# Reshaping a minibinder against ferrous iron transport protein A

The surface this binder covers on ferrous iron transport protein A, from *Winkia neuii*, combines an exposed strand edge, a hydrophobic patch beside a helix, and a charged corner. The 94-residue minibinder lays a strand along that edge and rests a helix nearby.

Target sequence: MPRLKRARIIKVRVAEQHSLRLSELGIRAGANLAVVGKGGMGGVVINISGSRLAVDHRSAGCIEVEEIA

Starting binder: SLAKAKEKNIKTLEKVLEIVKKIAENEEEEDEDGGIFVFEFEEEEEDSPAAQAALALVIDAVMKVFDLLGTKQASSEELAQILLNAREEIENVQ

A model of the two together, with the target as the first chain:
Amino acid sequence: MPRLKRARIIKVRVAEQHSLRLSELGIRAGANLAVVGKGGMGGVVINISGSRLAVDHRSAGCIEVEEIA
Amino acid sequence: SLAKAKEKNIKTLEKVLEIVKKIAENEEEEDEDGGIFVFEFEEEEEDSPAAQAALALVIDAVMKVFDLLGTKQASSEELAQILLNAREEIENVQ
């Protein structure tokens, strides 16, 4: 049914120098996102804060989320 | 129009190519801090199948490049070639 997995960000586990850039893109604790596409190697495309972002596999693993029903 | 959609998507590929070149110039980012690669796509206004095909090509190319960047499995030259191949494919969309 829903191919879109909706989630809320719990924690962004990146070095401090990257945290600000991700937050400016809307990637921060408490933000809601929807996964709208997945790459073959595990990268994802998400909708977050009205924007569509591509996130590589490694960076996606640094974003801890909880699914939203 | 289709020509305008192609131009926008080609510009997106050129932006990603610049990111790849900058990463290649900054060699010190090879260790555990590995690059964090996130790219924001511009909205697609054109609703034709050809314009959507061009958008799909750019998304696929960017995701491939970012996947490989995150795993450090490809050289910057290989990544650039993926983007250049996608640009050629977009130019040929009908």

All structures and effects on binding here come from computation, not experiment. Each variant is compared with the parent sequence, meaning the best design so far.

## 1. What do E40->K and G70->R do?

Binder E40 hydrogen-bonds to target S51 and lies against L53, while binder G70 only grazes target D56 and R58. Predicted affinity is higher, and both changes are kept.

K40 gives up the hydrogen bond but reaches target L25. R70 forms a salt bridge with target D56 and a hydrogen bond to S59, which may outweigh the like charge of nearby R58.

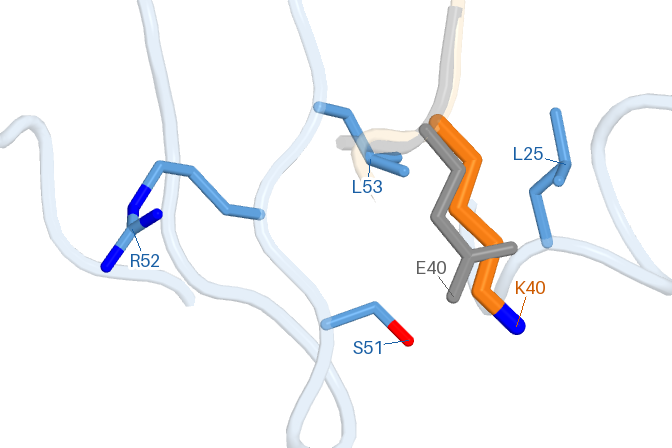
E40->K near target L25, S51, R52 and L53, with the old side chain gray, the new one orange and target residues blue. Here and below, any dashes link polar atoms that lie close in one sampled model; some don't hold up in repeat predictions, and the text doesn't count them.

## 2. How do F66->H and R70->Y fare?

Binder F66 rests on target A54 and D56, and R70 pairs with that same aspartate. The variant has lower predicted affinity and no reliable pose. Tyrosine cannot supply the salt bridge and histidine is more polar than phenylalanine, so either could be responsible.

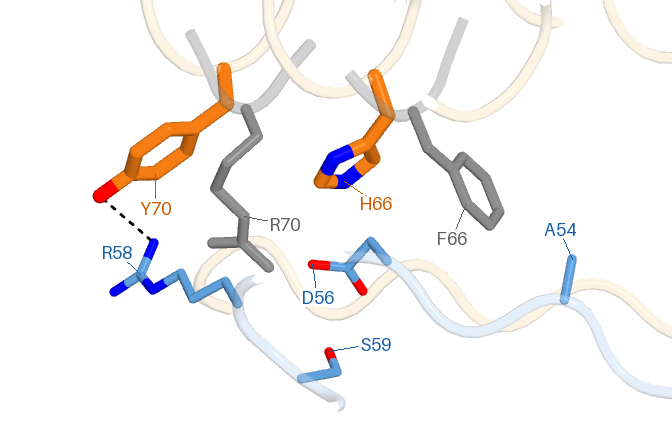
R70->Y and F66->H with target A54, D56, R58 and S59.

## 3. What about E32->F and F37->E?

Binder E32 has no lasting contact in the parent sequence. F37 lies on target D56 and makes backbone hydrogen bonds to D56 and S59. Predicted affinity is far lower, and the binding pose is uncertain. Replacing a ring with a carboxylate beside an aspartate plausibly creates repulsion.

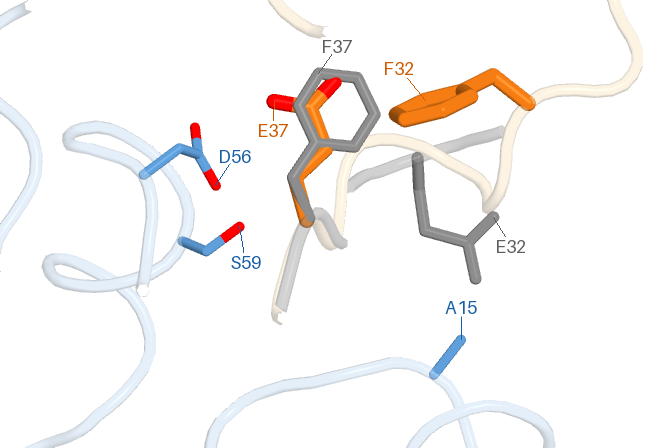
F37->E and E32->F with target A15, D56 and S59.

## 4. What follows from E32->K and F41->A?

Binder E32 is free of steady contacts, whereas F41 pairs its backbone with target R52 and covers R52, L53 and A54. Predicted affinity comes out lower, with no dependable pose. Alanine's lone methyl probably cannot replace the ring's packing.

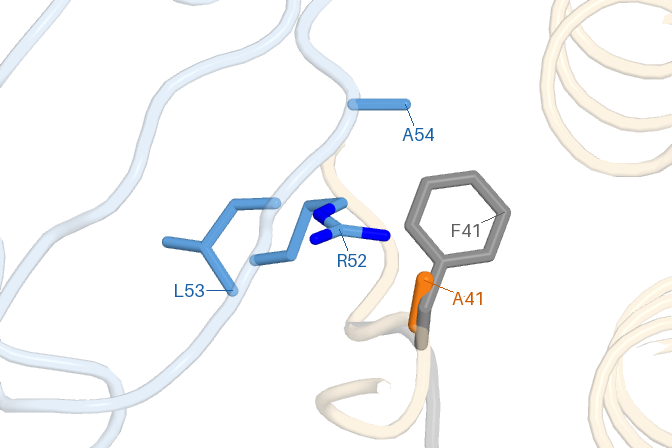
F41->A beside target R52, L53 and A54.

## 5. How does E32->A with F66->Y compare?

Of these binder residues, only F66 steadily touches the target, at A54 and D56. The pair gives lower predicted affinity. A32 makes no lasting contact, and Y66 keeps A54 but loses D56, perhaps because its hydroxyl fits poorly there.

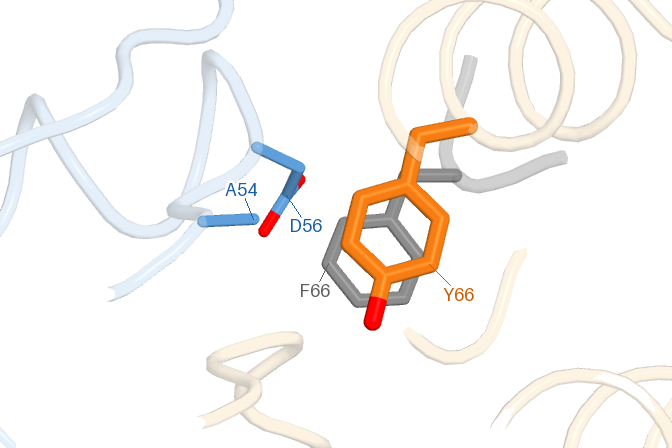
F66->Y beside target A54 and D56.

## 6. What happens with E43->M, E44->P, M63->L and D67->G?

Binder E43 brushes target G50 and S51, and E44 has no steady partner. Binder M63 sits on target G43, V44 and A54, while D67 hydrogen-bonds to the backbone of target M41. Predicted affinity is higher, so all four changes carry forward.

Binder M43 now leans on target R52, and L63 covers target G39, G43 and A54. P44 and G67 make little or no contact. Better nonpolar packing may explain the gain, though no single change can be credited.

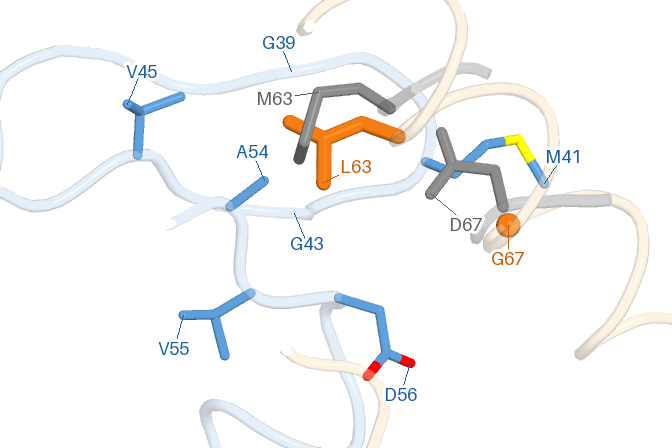
M63->L and D67->G with target G39, M41, G43, V45, A54, V55 and D56.

## 7. Where do F37->H, V38->L and R70->M lead?

Binder F37 and R70 both engage target D56 and S59, and V38 nestles among target L22, L25, L53 and V55. The result is a far lower predicted affinity.

H37 only skims the surface, M70 has no steady contact, and L38 trades target L53 for I27. Losing the hydrogen bonds and salt bridge around target D56 is the likely cost.

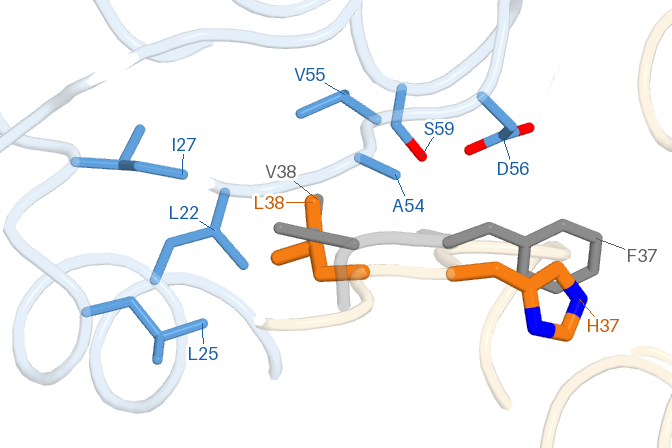
V38->L and F37->H with target L22, L25, I27, A54, V55, D56 and S59.

## 8. What comes of F39->T and F41->Y?

Binder F39 pairs its backbone with target A54. F41 does the same with target R52, its ring resting on A54. Predicted affinity is far higher, and this becomes the parent sequence.

Both backbone pairings survive, and Y41 now packs against target V45, R52 and L53. That broader fit may help, as may threonine's preference for strands.

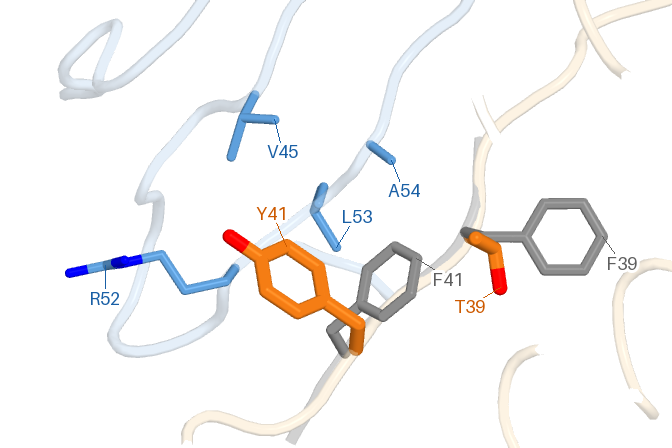
F41->Y and F39->T with target V45, R52, L53 and A54.

## 9. What do G34->D, I36->V and V58->A change?

Binder I36 touches target V14, H18 and L22, with a backbone hydrogen bond to R21. Binder G34 and V58 have no steady partners. This variant's predicted affinity is far lower.

V36 keeps the same contacts and the other two gain none, but binder Y41 slips off target V45 and L53. Shrinking binder V58 might loosen the fold, though the changed residues' contacts do not explain the drop.

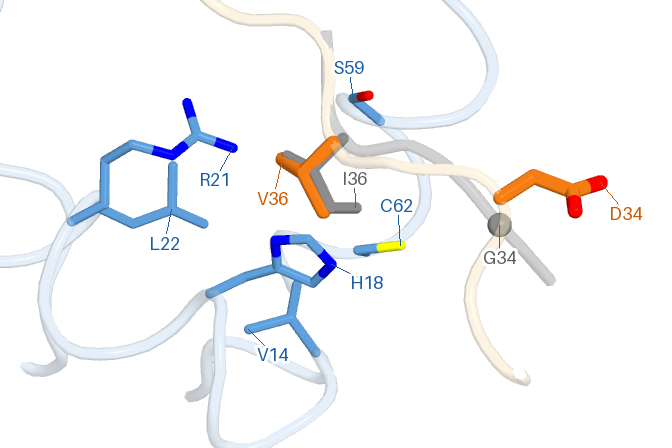
I36->V and G34->D with target V14, H18, R21, L22, S59 and C62.

## 10. And G34->D with A56->D?

Neither binder G34 nor binder A56 holds a contact with the target. Together the changes give lower predicted affinity, even though D34 gains a backbone hydrogen bond to target H18. The contacts offer no explanation, but aspartate is a poor helix former and may unsettle the binder at position 56.

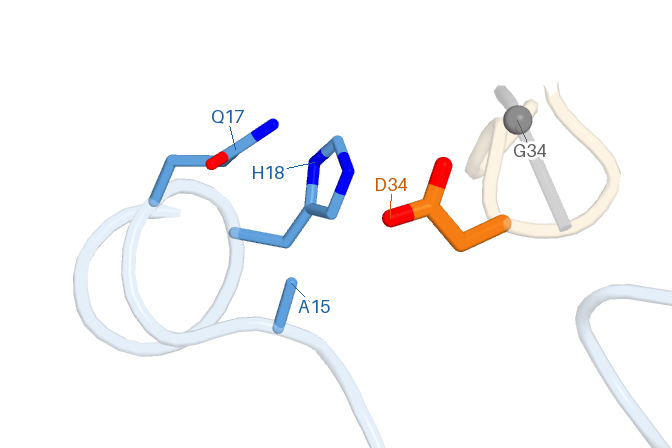
G34->D near target A15, Q17 and H18.

## 11. What is the effect of Y41->F and Q73->E?

Binder Y41 covers target V45, R52 and L53, while Q73 has no lasting contact. Predicted affinity is lower. F41 keeps the backbone pairing but packs on target L53 and A54, leaving V45, and E73 finds no partner. The hydroxyl may help position the ring.

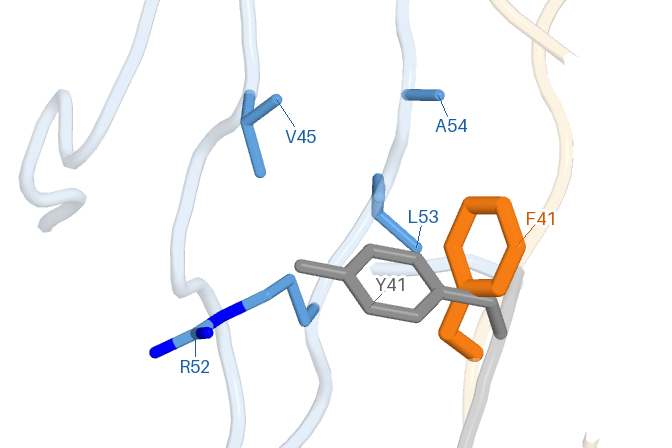
Y41->F with target V45, R52, L53 and A54.

## 12. How do V38->R, K64->V and R70->Q turn out?

Binder V38 sits on target L25 and L53, K64 grazes target M41, and R70 bridges to target D56. Far lower affinity is predicted, and no pose is convincing. Pushing a charge into a hydrophobic patch and removing a salt bridge could each do harm.

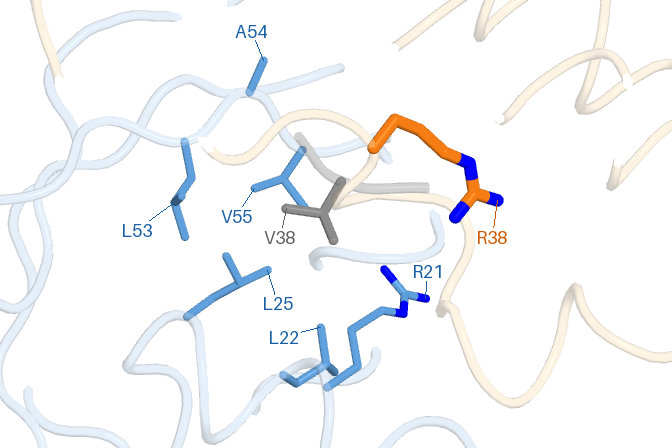
V38->R, with the variant overlaid on the parent's pose, among target R21, L22, L25, L53, A54 and V55.

## 13. What about Y41->F with V62->T?

Binder Y41 spans target V45, R52 and L53, and V62 only brushes target A54. Predicted affinity ends up lower. T62 remains marginal, and F41 again swaps target V45 for A54. The repeat supports tyrosine here, although neither variant tests it alone.

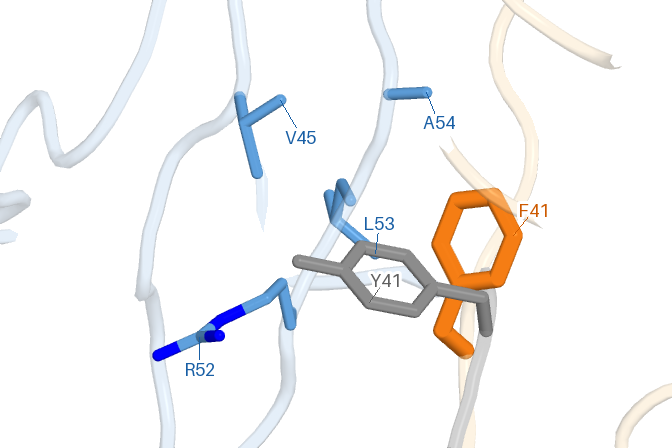
Y41->F beside target V45, R52, L53 and A54.

## 14. What do F37->S and T39->M bring?

Binder F37 lies over target D56 and pairs with its backbone, while T39 pairs with target A54. Predicted affinity is far lower, with no trustworthy pose. Serine can make the same backbone bonds in principle, so the ring may be what holds this stretch in place, though M39 could also contribute.

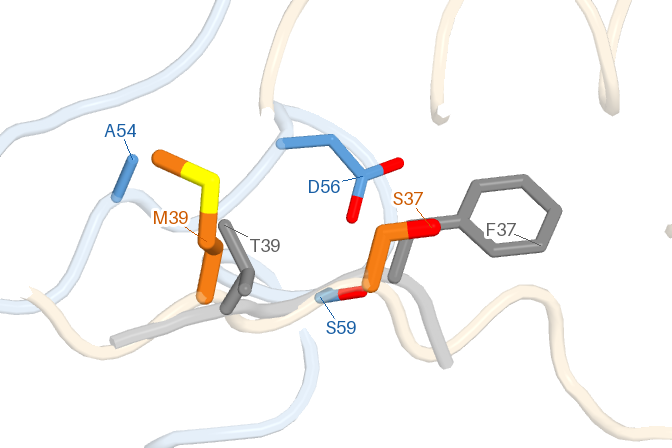
F37->S and T39->M with target A54, D56 and S59.

## 15. How do G34->D, G35->M and I36->V do together?

Binder G34 has no steady partner, G35 grazes target S59, and I36 rests on target V14, H18 and L22. The trio has higher predicted affinity and is kept.

D34 makes a backbone hydrogen bond to target H18, M35 brushes H18 and S59, and V36 preserves the old contacts. Replacing two glycines may steady the loop. G34->D and I36->V also appear in variant 9, so their accompanying changes seem to matter.

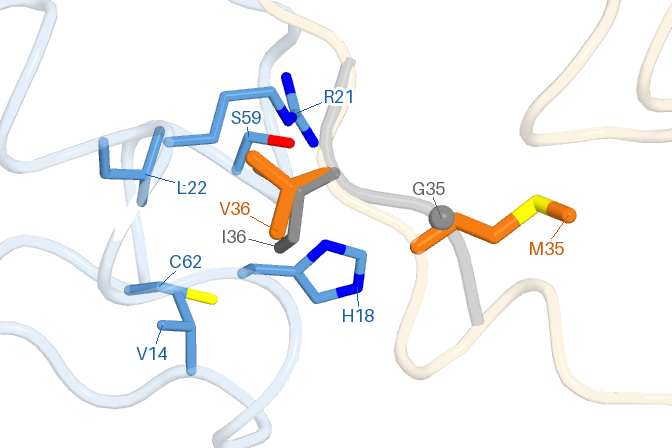
I36->V and G35->M with target V14, H18, R21, L22, S59 and C62.

## 16. What happens with D34->E, V36->T, F37->P and Y41->A?

Binder D34 and V36 meet the target helix around H18, F37 pairs with target D56, and Y41 covers target V45, R52 and L53. Predicted affinity is far lower, and the pose cannot be placed with confidence. Two interface rings disappear, and proline lacks the backbone NH used in strand pairing, so several causes are plausible.

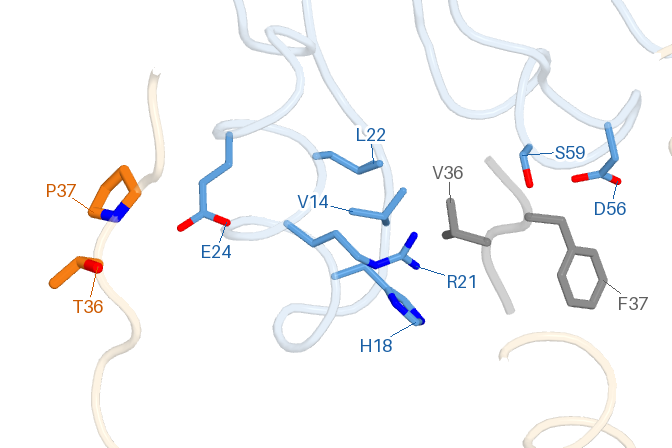
V36->T and F37->P, with the variant overlaid on the parent's pose, near target V14, H18, R21, L22, E24, D56 and S59.

## What this target wants from a binder

The best design is variant 15, which also carries the changes from variants 1, 6 and 8. Its predicted affinity is far higher than the starting binder's, and its modelled interface is confident.

Final binder: SLAKAKEKNIKTLEKVLEIVKKIAENEEEEDEDDMVFVTKYEMPEEDSPAAQAALALVIDAVLKVFGLLRTKQASSEELAQILLNAREEIENVQ

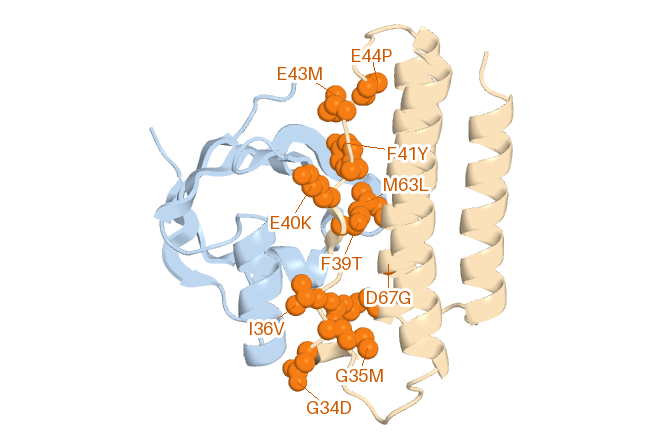
The final complex, with the target pale blue, the binder pale orange and side chains that differ from the start as orange spheres.

The predictions favor a binder that extends the target's sheet, with positions 37, 39 and 41 pairing with the backbones of target D56, A54 and R52. Phenylalanine is preferred at binder 37 and tyrosine at 41, with threonine between them at 39.

Nonpolar packing surrounds this strand. Binder V36 meets target V14, H18 and L22, while binder V38 and the long stem of K40 share target L53. Binder M43 rests on target R52, L63 on the glycine-rich strand, and F66 on target D56. At the charged corner, the models favor arginine at binder 70 to pair with target D56, while binder D33 pairs with target R58.

The predictions argue against removing the rings at binder 37 and 41, replacing R70, making 66 more polar or putting charge at 38. Changes to the binder's helix away from the interface, as at 56 and 58, also deserve caution. Every variant combines several changes, so these preferences remain inferences.